The target is a bacterial protein containing a 4Fe-4S ferredoxin-type domain. Its site consists of a short, largely hydrophobic helix, the loops around it and a neighbouring strand.

Target sequence: MKGKIEIDQDLCKGCELCIFFCPKKLITLSDKLNAAGYPPSAFSGNGECTGCATCALVCPEVAIEVYRG

The starting binder is an antibody Fv: VH: QVQLLESGGKLVKPGGSLRLSCAASGFTLNKYHMIWIRQAPGKGLEWISYILSRSGYQIYADSLMGRFTISRDNAKNSLYLQMNSLRTEDTAVYYCARDDDYSDGSSYAIRLFEHWGQGTLVTVSS VL: DIVMTQSPLSLPVTPGEPASISCRSSQSLVDSDGDTFLEWYLQKPGQSPQLLIYLASNRFSGVPDRFSGSGSGTDFTLKISRVEAEDAGVYYCMQSLQMPLTFGGGTKVEIK

Numbering is sequential along each chain. H: and L: mark the binder's heavy and light chains, and residues without a prefix belong to the target. All structures and effects on binding here come from computation, with no experiment behind them.

At the start, CDR-H2 lies against Cys15, Glu16 and Leu17, several binder side chains surround Phe20 on the helix, and aspartates pair with Lys24 and Lys25 in the following loop.

The first variant combines H:R54Q, H:S55I and H:Y57V in CDR-H2. H:Arg54 touches Glu16 and Leu29, H:Ser55 hydrogen-bonds to Glu16 and the Cys15 backbone, and H:Tyr57 rests against Cys15 and Leu17. It ranks far worse than the start and cannot be placed reliably on the target. Losing both a hydroxyl and an aromatic ring may be too much, though the edits cannot be judged separately.

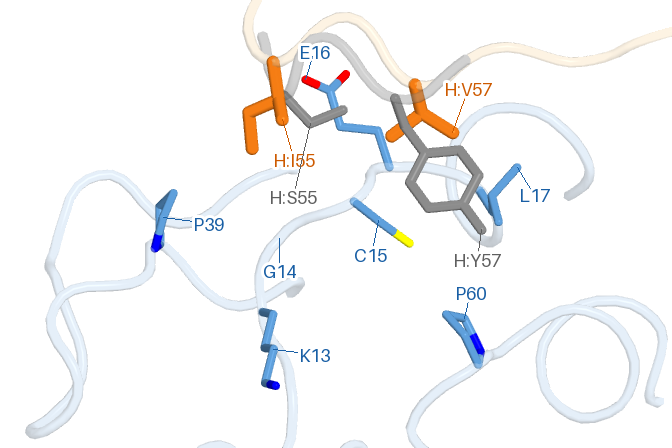
H:S55I and H:Y57V near Cys15, Glu16 and Leu17, with old side chains gray, new ones orange and target residues blue. Here and below, any dashes link polar atoms that lie close in one sampled model; the text counts only contacts that most of the models share.

Next come H:Y50R and H:Y102R. H:Tyr50 sits against Phe20, while H:Tyr102 has no consistent target contact. Computed binding drops sharply, and no dependable pose emerges. A charged arginine is plausibly a poor neighbour for Phe20, but either edit could be responsible.

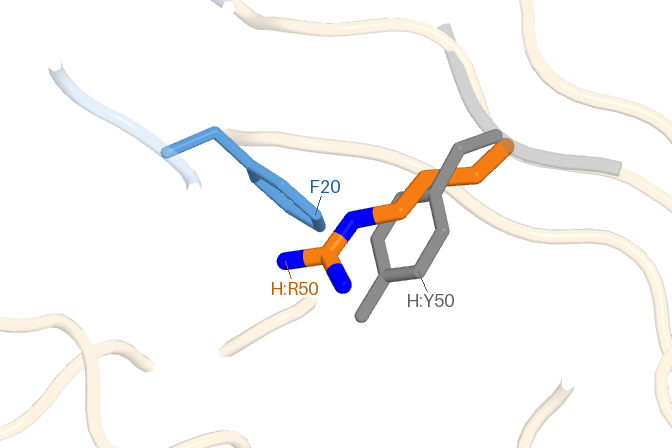
H:Y50R beside Phe20, with the variant laid onto the earlier design's pose.

L:D33Y, in CDR-L1, replaces an aspartate that forms a salt bridge with Lys24. This variant ranks better and becomes the working design. The tyrosine lies against Pro23, Lys24 and Thr50, and H:Tyr108 gains a hydrogen bond to Lys24. A broad ring covering proline and the lysine's hydrocarbon stem seems to be worth more than the charge pair.

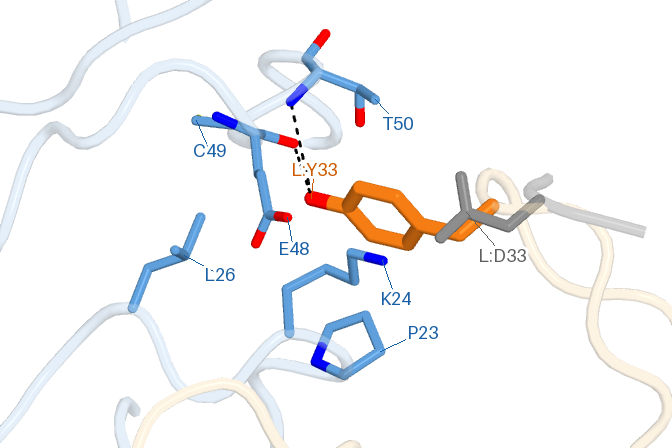
L:D33Y with Pro23, Lys24 and Thr50.

H:R54G is then paired with H:Y57V. The arginine reaches Leu29 and bonds to Glu16 through a backbone contact, and the tyrosine covers Cys15 and Leu17. The pair ranks far lower, with no trustworthy pose. Shrinking both side chains probably strips away much of the loop's packing surface.

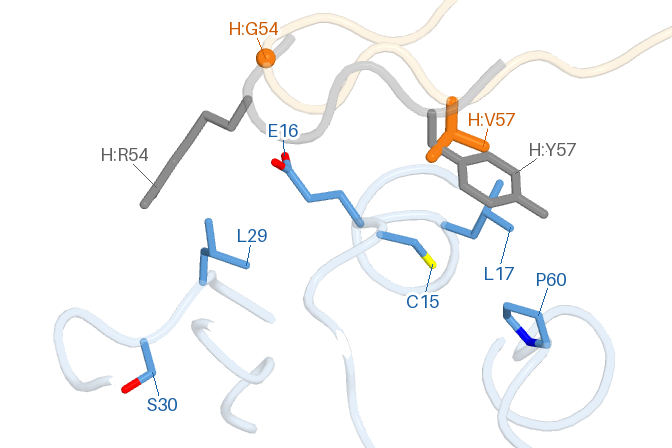
H:Y57V and H:R54G near Cys15, Glu16, Leu17 and Leu29.

Another variant makes H:S103A and L:Y33E, where the serine touches Lys25 and the tyrosine spans Pro23, Lys24 and Thr50. Computed binding goes down. The alanine only grazes Lys25, the glutamate touches just Lys24, and the H:Tyr108 hydrogen bond disappears. Reduced coverage of this patch is a likely contributor, although the alanine may share the cost.

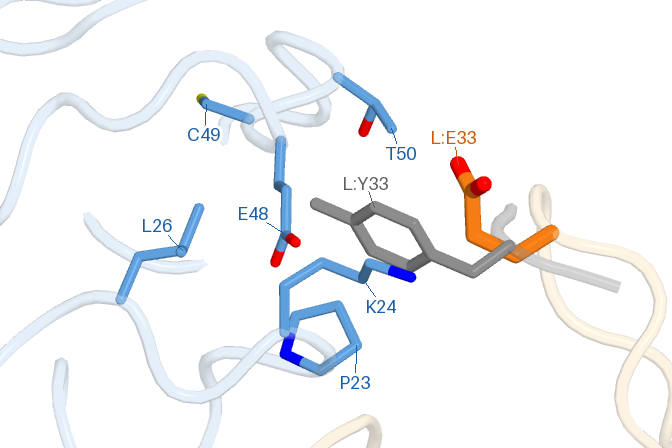
L:Y33E with Pro23, Lys24 and Thr50.

H:H33F and H:Q58N change a CDR-H1 histidine that touches Phe20 and a glutamine with no lasting target contact. The result ranks higher, so both edits join the working design. H:Phe33 also meets Phe20, and H:Asn58 stays clear of the target. H:Arg111 gains a hydrogen bond to the Phe20 backbone and L:Asp35 a salt bridge with Lys24, while the H:Ser103 contact with Lys25 and the H:Tyr108 bond are lost. A less polar ring should suit Phe20, but neither edit is tested alone.

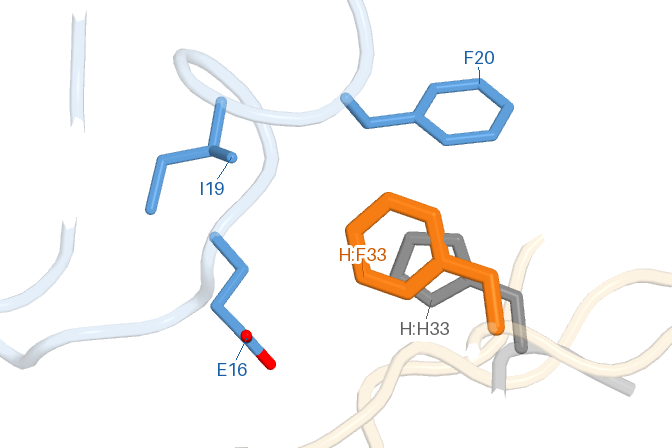
H:H33F with Glu16, Ile19 and Phe20.

H:R54G now appears by itself, removing a side chain that lies along Leu29 and Pro39. It ranks worse. Glycine keeps the backbone hydrogen bond to Glu16 but reaches neither of those residues, which suggests that the arginine's long stem supplies useful packing.

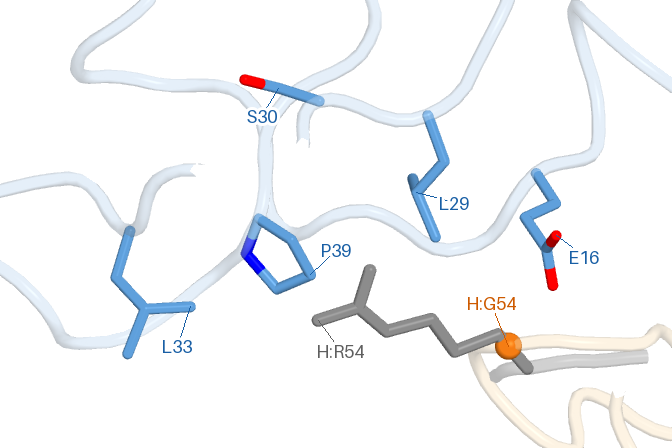
H:R54G with Glu16, Leu29 and Pro39.

The next variant carries H:L52P, H:S55N and L:Y33W. H:Leu52 nestles among Glu16, Leu17 and Phe20, H:Ser55 bonds to Cys15 and Glu16, and L:Tyr33 covers the Pro23 patch. Computed binding falls steeply, and the pose is uncertain. Proline could distort CDR-H2 and asparagine could crowd the serine's position, so this says little about tryptophan in the light chain.

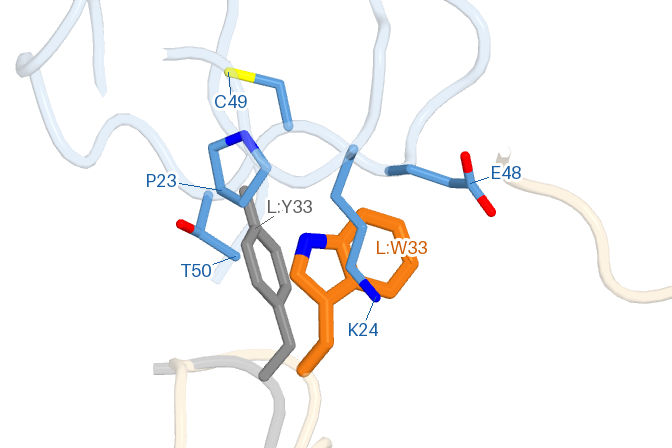
L:Y33W near Pro23, Lys24 and Thr50, with the variant laid onto the earlier design's pose.

L:Y33M alone exchanges the ring over Pro23, Lys24 and Thr50 for a flexible hydrophobic chain. The variant ranks lower. Methionine still reaches Lys24 and Thr50 but misses Pro23, so hydrophobicity without a flat ring appears to fall short.

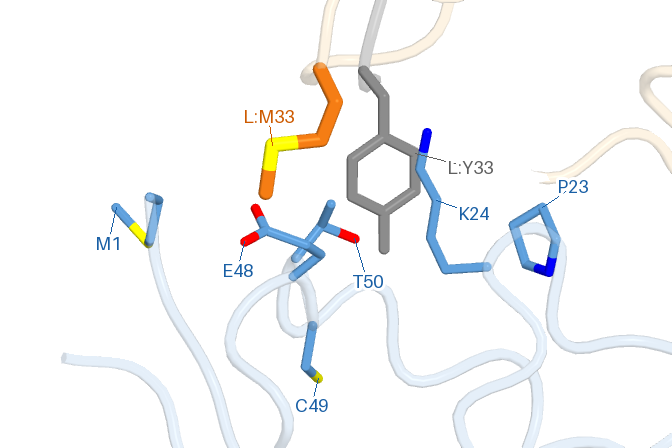
L:Y33M with Pro23, Lys24 and Thr50.

H:Y50S, H:S53H and H:S55G together alter a tyrosine beside Phe20 and the serines that hydrogen-bond to Glu16. This ranks far worse and yields no credible pose. The edits remove both aromatic packing and the small hydroxyl groups around the glutamate, and either loss could matter.

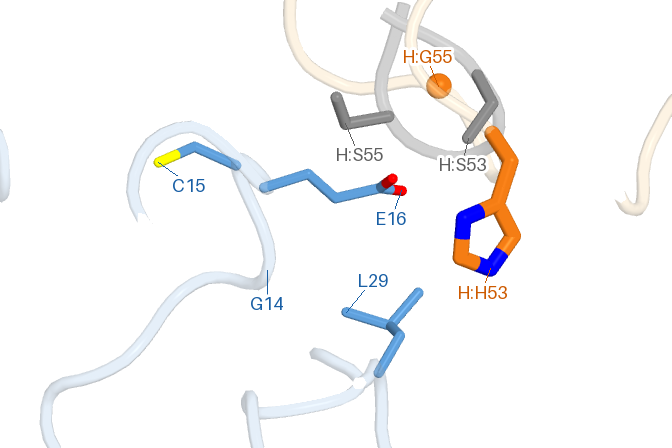
H:S55G and H:S53H near Cys15 and Glu16.

H:Y57W, H:D101Y and L:D35L replace the tyrosine over Cys15 and Leu17 and the aspartates paired with Lys25 and Lys24, respectively. Computed binding goes up, and all three edits are carried forward. The tryptophan keeps the old contacts and extends to Pro60. H:Tyr101, in CDR-H3, lies against Ile19 and Lys25, with backbone-mediated hydrogen bonds to both, while L:Leu35 makes no regular contact.

Elsewhere, H:Asp104 takes over the Lys25 salt bridge, H:Ser106 bonds to that lysine too, and H:Arg54 bonds to the Ser30 backbone, although H:Arg111 loses its bond to Phe20. The larger rings probably cover more hydrophobic surface while Lys25 keeps a charged partner, but the gain belongs to the set.

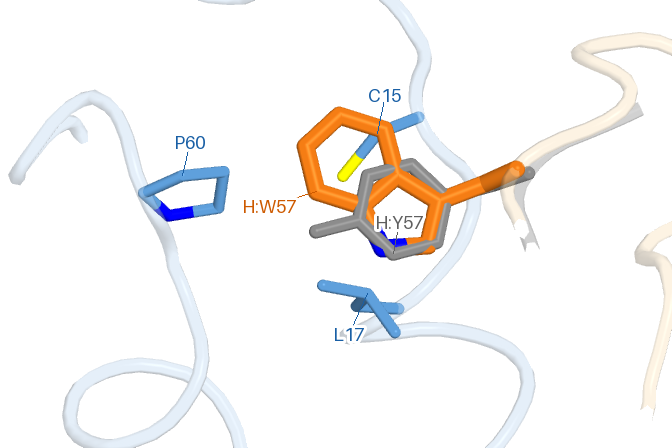
H:Y57W with Cys15, Leu17 and Pro60.

L:Y33D restores the original residue in place of a tyrosine that now also hydrogen-bonds to the Thr50 backbone. It ranks worse than the working design. The Lys24 salt bridge returns, but the Pro23 and Thr50 contacts go, as does the bond from H:Arg54 to Ser30. Again, coverage seems to count for more than charge here.

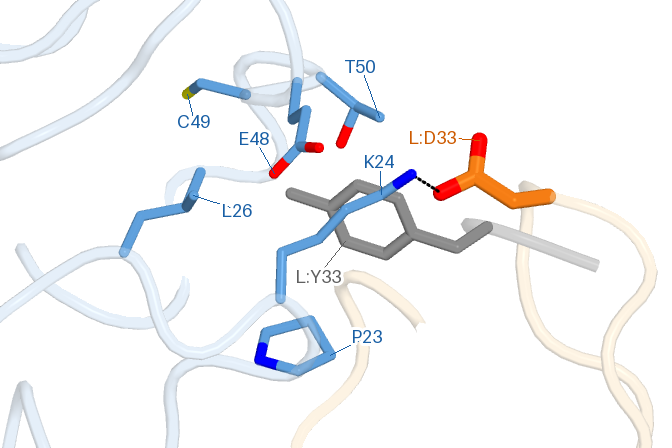
L:Y33D with Pro23, Lys24 and Thr50.

H:Y102A shortens a CDR-H3 tyrosine that by this stage hydrogen-bonds to Glu16. Computed binding goes down a long way. The alanine touches Lys25 instead. H:Arg111 regains its Phe20 bond, but the H:Asp104 salt bridge, the H:Tyr101 bond to Lys25 and the H:Arg54 bond to Ser30 all vanish. The tyrosine may therefore hold its loop in shape as well as engaging Glu16.

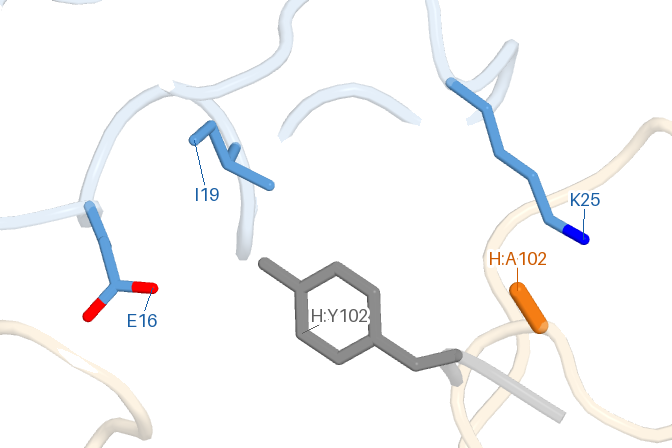
H:Y102A with Glu16, Ile19 and Lys25.

H:L52I and H:S53G change the leucine among Glu16, Leu17 and Phe20 and the adjacent serine bonded to Glu16. The variant ranks much lower. Isoleucine misses Leu17, and glycine hardly reaches Glu16. H:Ile59 picks up Phe21, but H:Arg54 loses Ser30 and Pro39, and H:Ser55 loses its backbone bond to Glu16. The whole loop appears to sit less snugly, whether from the altered branching, the missing hydroxyl or both.

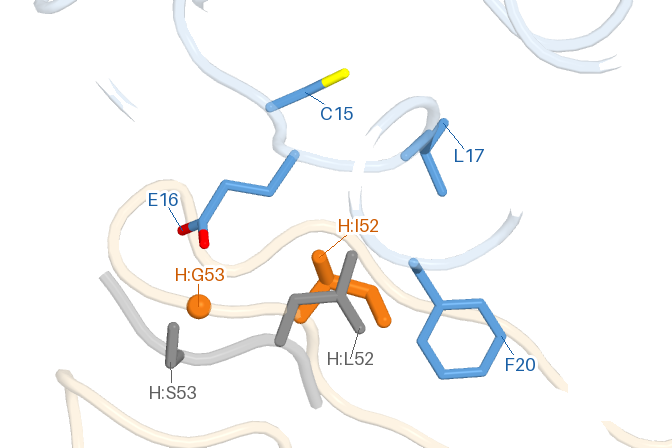
H:L52I and H:S53G with Glu16, Leu17 and Phe20.

H:Y101G removes the ring lying against Ile19 and Lys25. It ranks far worse. Glycine merely brushes Lys25, H:Tyr102 now touches Ile19, and the H:Arg54 bond to Ser30 is lost. The tyrosine's packing and hydrogen bonds evidently matter, though glycine may also loosen the loop.

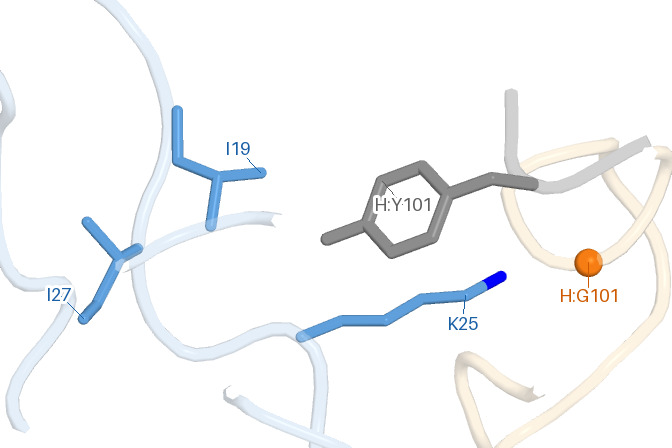
H:Y101G with Ile19, Lys25 and Ile27.

H:R54N comes with H:G56A and H:S107Q. The arginine touches Glu16, Leu29, Ser30 and Pro39, whereas the glycine only skims Glu16 and the serine skims Pro23, Lys24 and Lys25. Computed binding is greatly reduced. Asparagine retains Glu16 and Leu29 but not Ser30 or Pro39, alanine has no stable contact, and glutamine stays peripheral. H:Ser55 loses packing and a hydrogen bond with Glu16, and H:Ile59 trades Leu17 for Phe21. Shorter reach at H:54 or a less accommodating backbone at H:56 could be displacing CDR-H2.

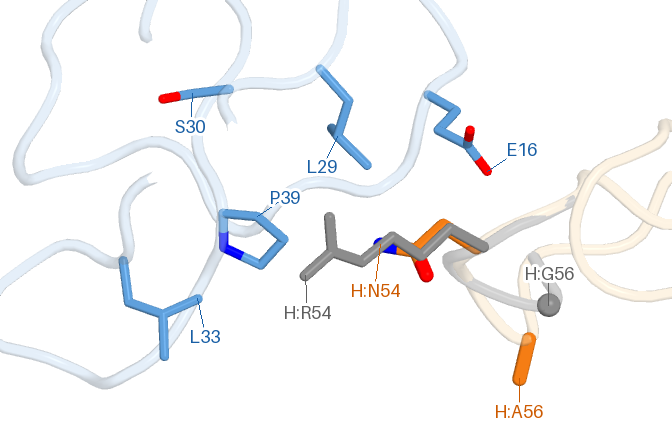
H:R54N and H:G56A with Glu16, Leu29, Ser30 and Pro39.

H:S107N, H:R111S and L:Y33F alter that same peripheral serine, an arginine lying against Phe20, and the tyrosine over Pro23, Lys24 and Thr50. This combination ranks far lower, with no reliable placement. Serine should cover less of Phe20, and phenylalanine lacks a hydroxyl for the Thr50 backbone, but their shares of the loss are unknown.

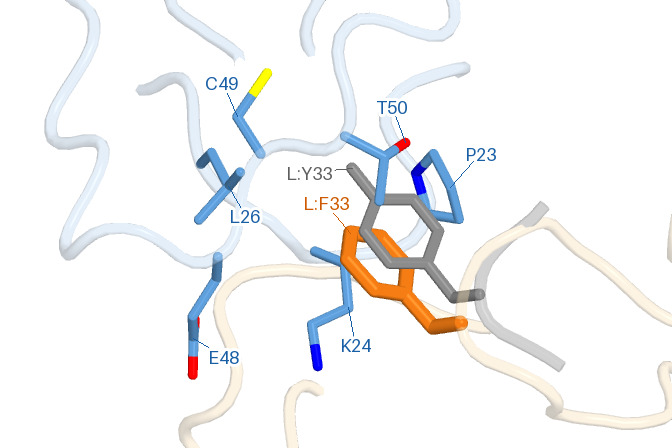
L:Y33F near Pro23, Lys24 and Thr50, with the variant laid onto the earlier design's pose.

H:F33L puts an aliphatic side chain in place of the ring touching Phe20. Computed binding drops heavily, and the pose becomes too uncertain to read contacts from. Since both histidine and phenylalanine support a pose here, a flat ring may be what this position needs.

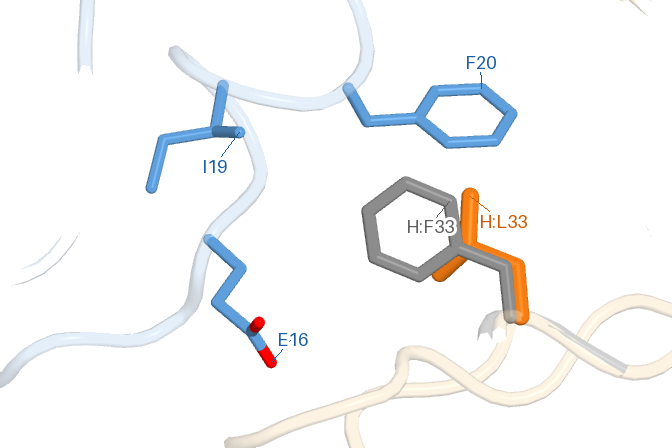
H:F33L near Glu16, Ile19 and Phe20, with the variant laid onto the earlier design's pose.

The best design overall carries H:H33F, H:Y57W, H:Q58N, H:D101Y, L:D33Y and L:D35L. It ranks far better than the start, and its predicted interface is moderately confident.

Final sequence: VH: QVQLLESGGKLVKPGGSLRLSCAASGFTLNKYFMIWIRQAPGKGLEWISYILSRSGWNIYADSLMGRFTISRDNAKNSLYLQMNSLRTEDTAVYYCARDDYYSDGSSYAIRLFEHWGQGTLVTVSS VL: DIVMTQSPLSLPVTPGEPASISCRSSQSLVDSYGLTFLEWYLQKPGQSPQLLIYLASNRFSGVPDRFSGSGSGTDFTLKISRVEAEDAGVYYCMQSLQMPLTFGGGTKVEIK

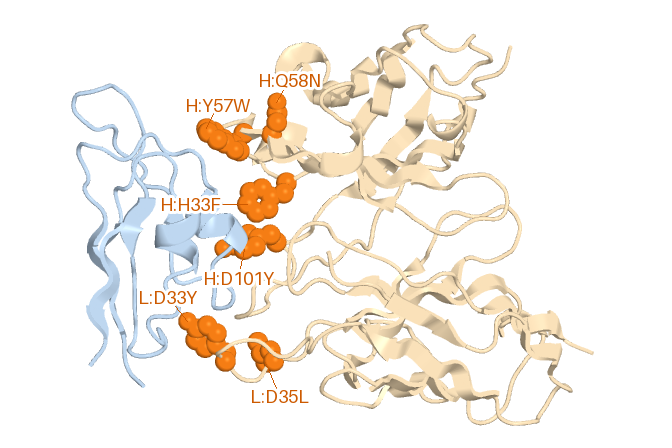
The final complex, with the target pale blue, the binder pale orange and side chains that differ from the start as orange spheres.

For this target, the predictions favor a hydrophobic enclosure around Phe20, with an aromatic ring at H:33 alongside H:Tyr50, H:Leu52, H:Ile59, the stem of H:Arg111 and L:Met99. They also favor broad rings on the flanking patches: tyrosine at L:33 for Pro23, Lys24 and Thr50, tyrosine at H:101 for Ile19 and Lys25, and, on evidence from combined edits only, a large aromatic at H:57 for Cys15, Leu17 and Pro60.

The modelled polar anchor is Glu16, held by small hydroxyl side chains at H:53 and H:55 and by H:Tyr102. Beside it, H:54 is best left long enough to reach Leu29, Ser30 and Pro39. Lys25 keeps an acidic partner in H:Asp104, but at Lys24 a salt bridge ranks below aromatic coverage. On these predictions, avoid acidic or flexible replacements at L:33, leucine at H:33, and truncation at H:54, H:101 or H:102. Be wary, too, of changing several residues from H:50 to H:56 at once, since every such variant ranks far worse.